The target was ferrous iron transport protein A, from the Terrabacteria group.

Target sequence: MNTTLDRLSPGETATVTALDVEGPQRRRLMDLGILPGTRIRADRSSPLGDPTAYLVRGSLLVLRRNHAGRIHVDRHQG

Starting antibody Fv (heavy chain H:, light chain L:, each numbered sequentially): VH: EVQLVESGGGLVQPGGSLRLSCAASGFTLSDYIMVWVRQAPGKGLEWVAFINHIFGDTYYADTMKGRFTISRDNSKNTLYLQMNSLRAEDTAVYYCTRVSTPKIISDVWGQGTLVTVSS VL: DIQMTQSPSSLSASVGDRVTITCSASSSVDWAYWYQQKPGKSPKPWIYRTSNLESGVPSRFSGSGSGTDFTLTISSLQPEDFATYYCQHGSGPGGTFGQGTKVEIK

Predicted structure:
């Protein structure tokens, strides 16, 4: 199911499909290894709403909802 | 070589303001999540505010919201905490910390700077 | 918010004793993190991701747990282990700290 990162529930896993982010912030996301095909999990401990924390390749990504909404994912909740 | 040094603490009356600084050396501050953590005398640790390294978004504990502002100056490699409308319960040692994102722990701490809010 | 409750608040033990400090989260967390703080000093990172010792931490320290219950264990207490130990839950920088456990040597 195609959606955006901000719509994941705590503990839910998804695969990145696209980054709707430009410039230096796009580079920083890519430096963390966030690319199409990358698996991301919403942090189980993250409070609902804003801010939201995400785990990617053992690293922590903390984003406001509007920024998380620019990362497109394919939901595959197991 | 990695070091954080806080400054700007002191004695201030209730309702007053202070600006704390945290000078980073040995690493680029904007590559890390940076956190202010405080400790009241004889008490435990309490996170105050942090700033993320990707979009520069800022986050505050509920009790500080609206009174404190975290910011950074990347050209000076320095983190700031602007504290307004200070109260007696804000009396604490204020620490600047760096978060290791692979380990997800505050791995570098400064020595702290004491803020005393008293009449 | 997830609360971290440490037990005991303080303890006194003899050199060579096995010491266990517990930390209970109000809901499930991925990891716990531990810090050591000596009087007048900044906290030191001690154990990350529940069970991994930071560089320079003696092997007599160990961490374990999952879900809501986490422990820090000192297998044979030494005089230099006198300190306050804090846990923090593993949600990143906004994670709450436990109230601390003060360890005193008899």
């Amino acid at each position: 199911m195609n959606t955006t990162l901000d719509r994941l529930s705590p503990g839910e896993t998804a695969t990145v499909t696209a980054l709707d982010v430009e410039g230096p912030q796009r580079r920083r996301l890519m430096d963390l290894g966030i690319l199409p095909g990358t698996r991301i999990r919403a942090d189980r401990s993250s409070p609902l709403g804003d801010p939201t924390a995400y785990l990617v390749r053992g690293s922590l990504l903390v984003l406001r909802r509007n920024h998380a909404g620019r990362i497109h994912v394919d939901r595959h909740q197991g | 070589e990695v070091q954080l040094v806080e400054s700007g603490g002191g004695l201030v009356q209730p309702g007053g303001s202070l600006r704390l600084s945290c000078a980073a050396s040995g690493f680029t501050l904007s590559d890390y999540i940076m956190v202010w953590v405080r400790q009241a005398p004889g008490k435990g640790l309490e996170w105050v505010a942090f700033i993320n390294h990707i979009f520069g978004d800022t986050y505050y504990a509920d009790t500080m919201k609206g009174r404190f502002t975290i910011s950074r100056d990347n050209s000076k490699n320095t983190l700031y905490l602007q504290m307004n409308s200070l109260r007696a319960e804000d009396t604490a040692v204020y620490y600047c910390t760096r978060v290791s994102t692979p380990k997800i722990i505050s791995d570098v701490w400064g020595q702290g700077t004491l803020v005393t809010v008293s009449s | 918010d997830i609360q971290m409750t440490q037990s005991p608040s303080s303890l006194s033990a003899s050199v060579g004793d096995r010491v266990t400090i517990t930390c209970s989260a109000s809901s499930s967390v991925d990891w716990a993190y531990w810090y050591q703080q000596k009087p007048g000093k900044s906290p030191k990172p001690w154990i990350y991701r529940t069970s991994n010792l930071e560089s320079g931490v003696p092997s007599r320290f160990s961490g374990s747990g999952s879900g809501t219950d986490f422990t820090l264990t000192i297998s044979s207490l030494q005089p230099e282990d006198f300190a306050t130990y804090y846990c923090q839950h593993g949600s990143g920088p906004g994670g709450t700290f436990g109230q601390g456990t003060k360890v005193e040597i008899k």

All structures and binding effects were computed rather than measured.

In trial 1, H:I54->S/H:T101->H/L:S28->W/L:W31->M was predicted to bind far worse than the starting parent sequence. H:I54 had packed against target R28, L29, L32 and L61, and L:W31 against target L55. Serine probably covered the leucine patch poorly, but with four swaps and no reliable pose, no single cause could be isolated.

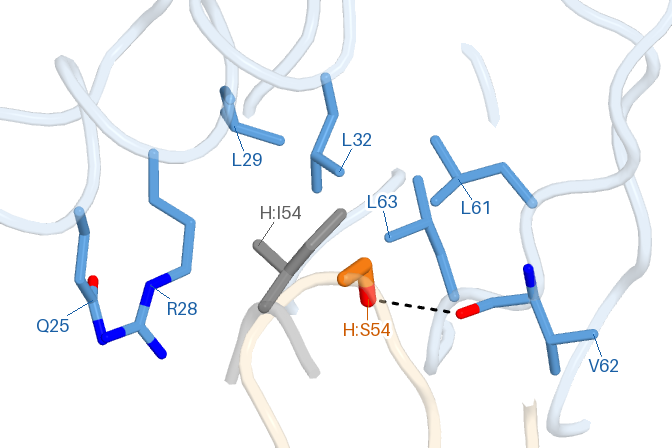
H:I54->S is shown with the old side chain gray, the new one orange, and target residues, including R28, L29, L32 and L61, blue. In every panel, a dashed line is a polar contact in that particular model; the text goes by what most predictions agree on, which may be fewer bonds.

Trial 2, L:S28->R/L:G92->F, sent predicted affinity sharply down. L:S28 had only grazed target R44 and S45, and L:G92 had no steady partner. The variant could not be placed confidently, so repulsion from target R44 or crowding by the new ring remained conjecture.

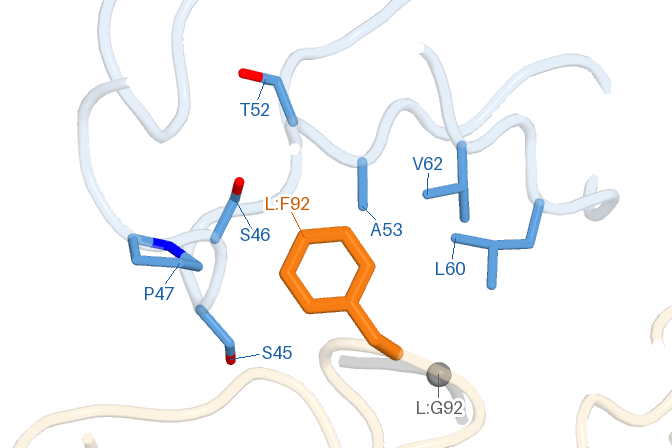
L:G92->F is overlaid on the parent pose near target S45, P47, A53 and L60.

In trial 3, H:I54->L/H:F55->W was modelled to bind about as well as the parent sequence, which was retained. Tryptophan kept phenylalanine's contacts with target V21, Q25, L63 and H67. Leucine lost packing on target L32 and L61, but its backbone gained a hydrogen bond to Q25. Nearby, H:T58 and H:Y59 lost contacts with target R64. The site apparently tolerated a similar aliphatic and aromatic pair.

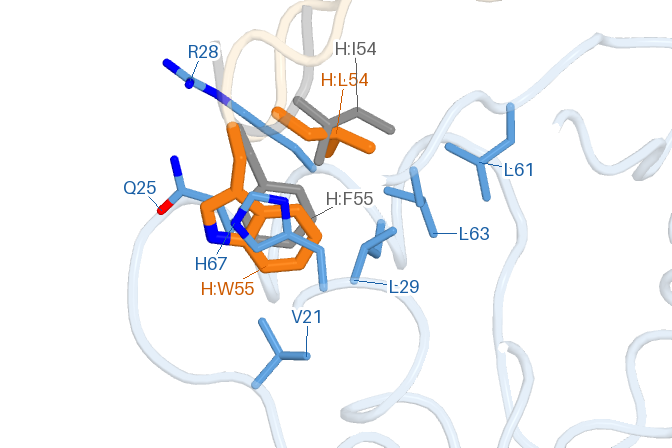
H:I54->L/H:F55->W is shown among target V21, Q25, R28, L29, L63 and H67.

For predicted binding, H:I33->R/H:F55->Y in trial 4 was strongly detrimental, leaving no dependable pose. H:I33 had lightly touched target L60 and V62, while H:F55 had rested against target V21 and L63. Adding a charge or a hydroxyl beside these nonpolar groups may have been costly.

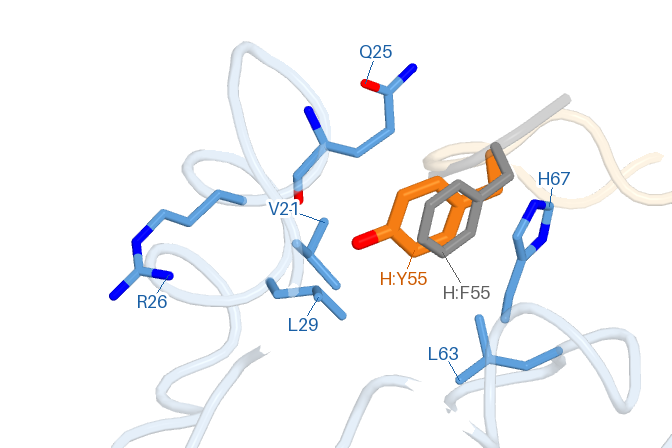
H:F55->Y is overlaid on the parent pose near target V21, Q25, L63 and H67.

Trial 5 compared H:H53->K/H:Y59->K/L:G90->K/L:G92->T with the parent sequence, and its computed binding was judged far worse. The H:H53 backbone had hydrogen-bonded to target R28, and H:Y59 had packed against target P51, V62 and R64. Neither glycine had a steady contact. No trustworthy pose emerged, but lysines plausibly suited these arginine-bearing surfaces poorly.

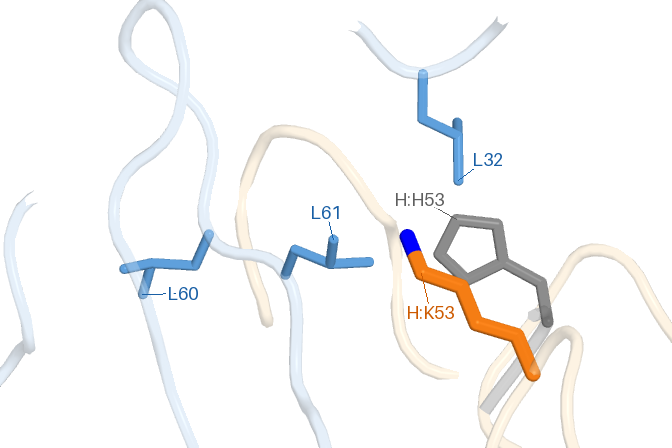
H:H53->K is shown beside target L32, L60 and L61.

With H:N52->T/H:D57->L/L:S91->I/L:P93->A in trial 6, the complex was predicted to form much less readily. H:N52 had hydrogen-bonded to the target V62 backbone, and H:D57 to target H67. L:P93 had leaned on target L60, which L:S91 brushed. Leucine could not replace aspartate's hydrogen bond, a possible cause that the uncertain pose left open.

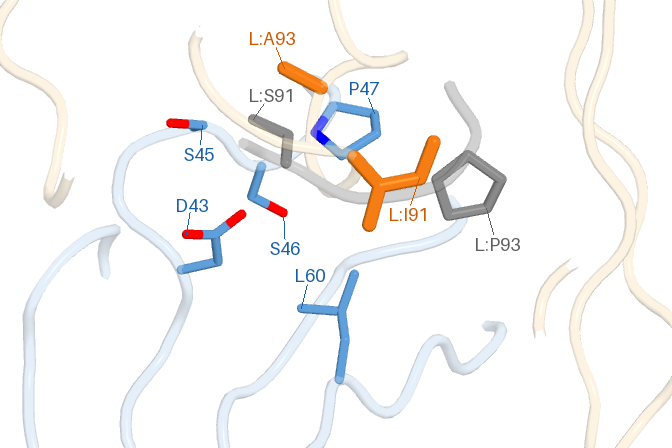
L:S91->I/L:P93->A is shown near target D43, S45, P47 and L60.

Against the parent sequence, trial 7's H:H53->L/H:T58->Q/H:P102->Q/L:S28->W was expected to bind far worse. H:H53 and H:T58 had made backbone hydrogen bonds to target R28 and R64, respectively, while the other two positions made only glancing contact. Without a credible pose, these contacts did not explain the loss.

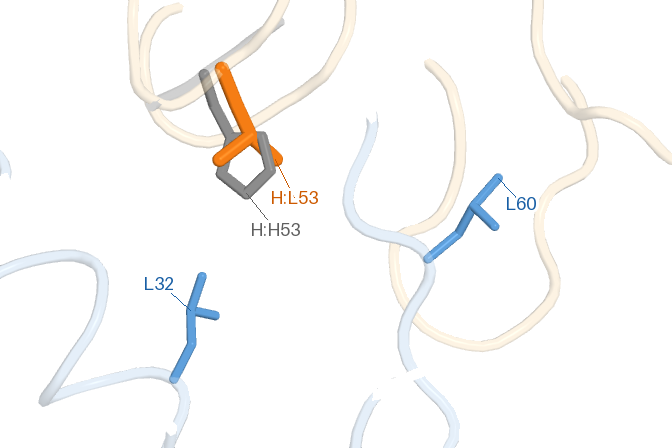
H:H53->L is shown beside target L32 and L60.

Trial 8, H:I54->T/H:F55->K/H:P102->I/L:S91->G, lowered predicted affinity steeply and gave no settled pose. H:P102 and L:S91 had been marginal contacts, whereas H:I54 and H:F55 had covered target L29, L32, V21 and L63. Making that pair more polar seemed the likeliest cause.

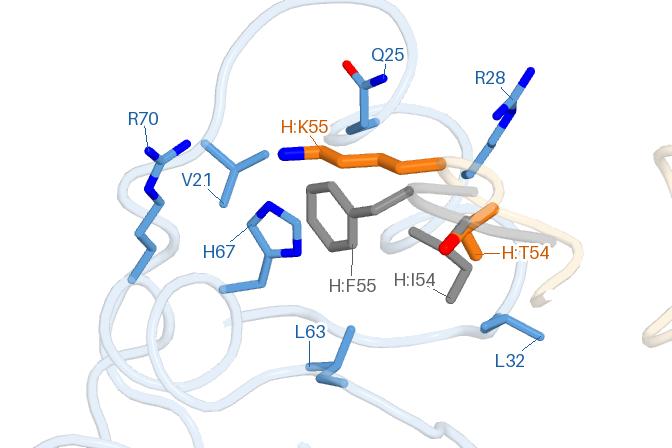
H:I54->T/H:F55->K is overlaid on the parent pose near target V21, Q25, L32 and L63.

In trial 9, H:N52->E/L:P93->V was modelled to bind better and became the parent sequence. Asparagine's hydrogen bond to the target V62 backbone and proline's packing on target L60 disappeared, and both new residues merely grazed V62. However, H:I33 now packed against target L60, and H:D57 gained a salt bridge to target R64. The benefit may therefore have been indirect.

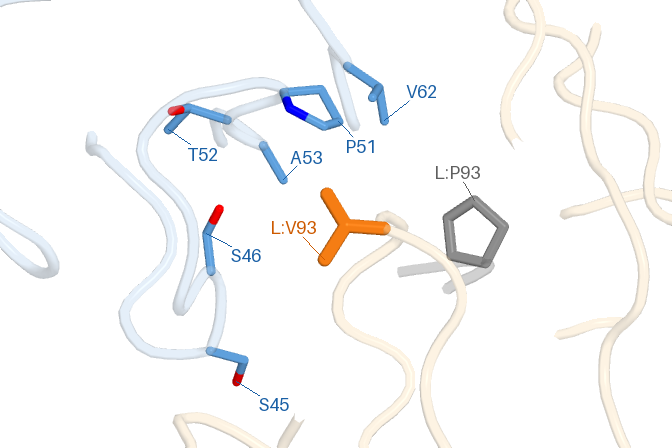
L:P93->V is shown near target S45, P51 and V62, with the old binder overlaid on the new pose.

For predicted binding, H:T101->D/L:G92->Q in trial 10 was detrimental, and it was dropped. Aspartate kept threonine's packing on target S59 and added a hydrogen bond, while H:I104 also packed there. The previously unengaged L:92 position made a backbone hydrogen bond to target D43. Perhaps these gains did not repay the cost of stripping water from polar groups.

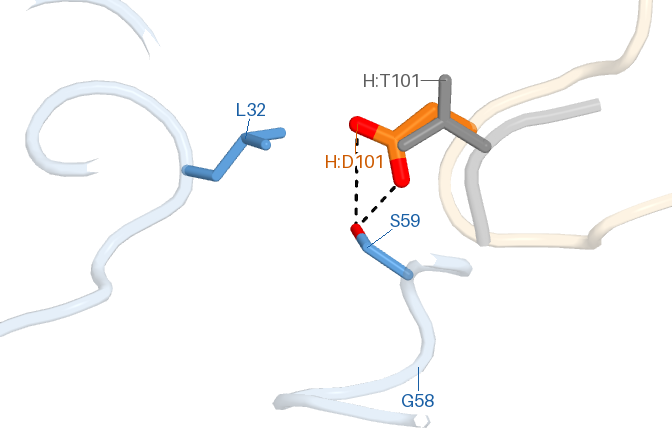
H:T101->D is shown beside target L32, G58 and S59.

Trial 11 set H:D57->Q/L:S91->Q against the parent sequence, and its computed binding was judged far worse. H:D57 had engaged target R64 and H67, whereas L:S91 had only skimmed the surface. No reliable pose remained, but neutral glutamine could not preserve the salt bridge, which probably contributed.

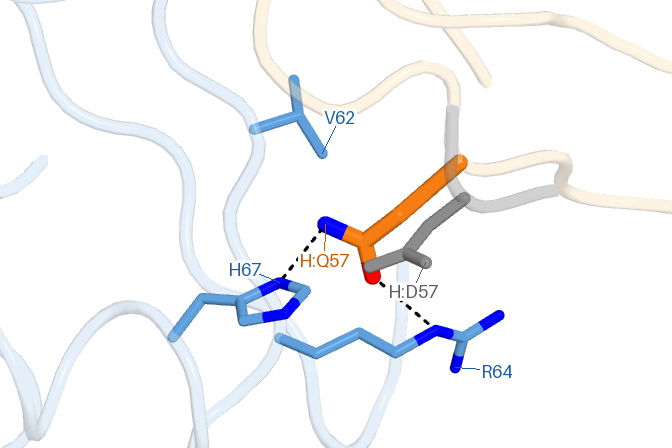
H:D57->Q is shown beside target V62, R64 and H67.

With H:H53->E/H:P102->R in trial 12, the complex was predicted to form more readily, and both swaps were carried forward. H:H53 had by then only brushed target R28, and H:E53 restored the backbone hydrogen bond. H:R102, like the proline, hardly touched target G58, while H:I54 gained packing on target Q25. Negative charge near target R28 may have helped, although the glutamate formed no salt bridge.

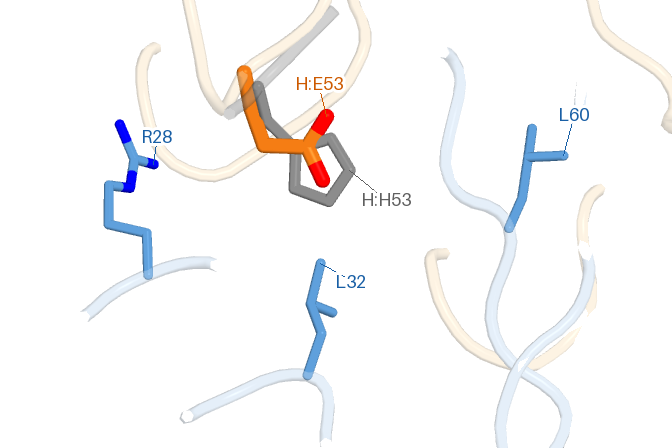
H:H53->E is shown beside target R28, L32 and L60.

In trial 13, H:D31->S/L:H89->Y was expected to bind about as well as the parent sequence and was not kept. Serine gave up a salt bridge to target R28, while tyrosine extended histidine's packing on target P47 to S45. Loss and gain may have cancelled.

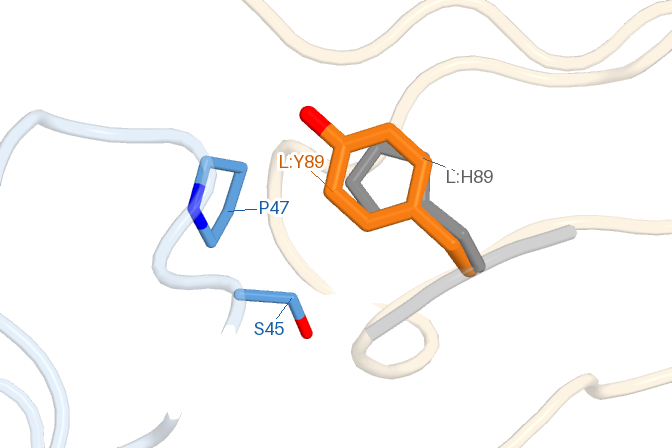
L:H89->Y is shown beside target S45 and P47.

Trial 14, H:F55->Y/L:W31->P, brought a large fall in predicted affinity and no convincing pose. Proline removed the broad ring that had covered target L55, and tyrosine again added a hydroxyl near target V21 and L63. Since H:F55->Y was never tried alone, its share remained uncertain.

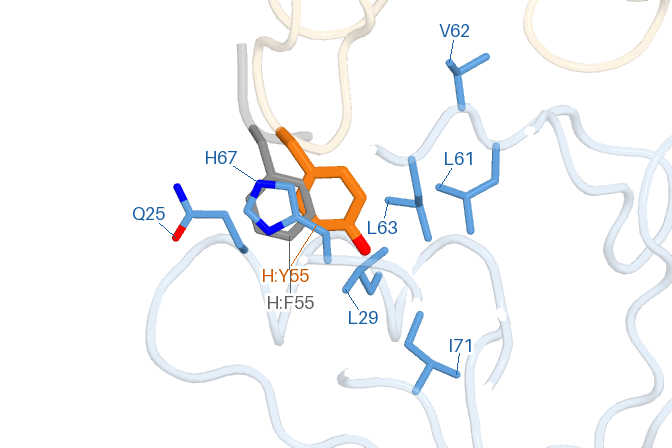
H:F55->Y is overlaid on the parent pose near target Q25, L29, L63 and H67.

In trial 15, H:T101->S/L:H89->Y/L:G92->I/L:G94->N was modelled to bind better than the parent sequence and was kept. Where threonine had made only light contact, H:S101 formed a backbone-to-backbone hydrogen bond with target L60. Packing at L:89 moved from target P47 to S45, L:I92 newly grazed target L60, and L:N94, like the glycine, brushed target P47. H:Y59 lost packing on target V62, and L:V93 lost packing it had acquired on target L60. The smaller serine perhaps let its loop approach the target strand, although no swap was isolated.

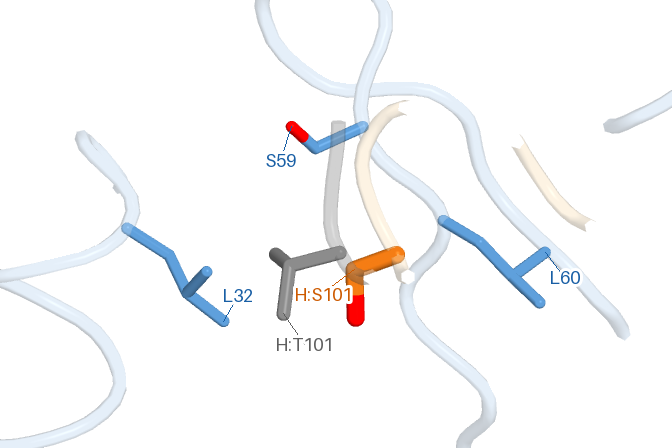
H:T101->S is shown beside target L32, S59 and L60.

That variant was the overall best. It combined the swaps from trials 9, 12 and 15, had a confidently modelled interface, and was predicted to bind far better than the start.

Final sequence: VH: EVQLVESGGGLVQPGGSLRLSCAASGFTLSDYIMVWVRQAPGKGLEWVAFIEEIFGDTYYADTMKGRFTISRDNSKNTLYLQMNSLRAEDTAVYYCTRVSSRKIISDVWGQGTLVTVSS VL: DIQMTQSPSSLSASVGDRVTITCSASSSVDWAYWYQQKPGKSPKPWIYRTSNLESGVPSRFSGSGSGTDFTLTISSLQPEDFATYYCQYGSIVNGTFGQGTKVEIK

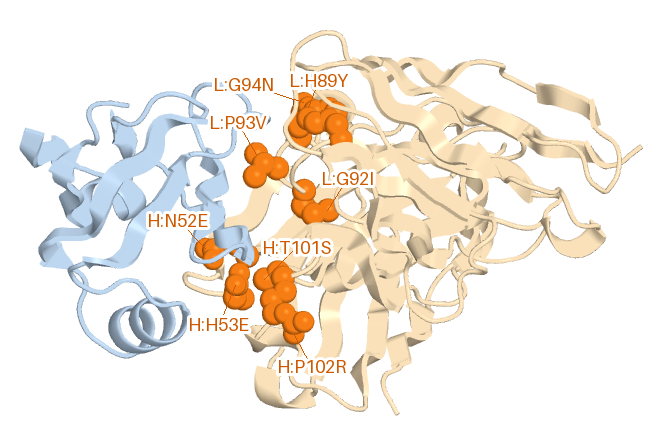
The final complex is shown with the target pale blue, the binder pale orange, and side chains that differ from the start as orange spheres.

Overall, the predictions favored an aliphatic side chain at H:54 and phenylalanine or tryptophan at H:55, covering target V21, Q25, L29, L32 and L63. H:F50, H:I104 and L:W31 added nonpolar packing on target V62, L60 and L55, respectively, and tyrosines at H:59 and L:89 met target P51 and S45. Around this core, the favored design paired acids with target arginines: H:D31 with R28, H:D57 with R64, and L:D30 with R41 and R44. It also made backbone hydrogen bonds from H:E53 to target R28 and from the small H:S101 to target L60.

Because swaps always came in groups, the cautions were inferences. The predictions disfavored polar replacements at H:54 and H:55, removing the H:D57 charge or the L:W31 ring, and placing positive charges at H:33, H:53 or H:59.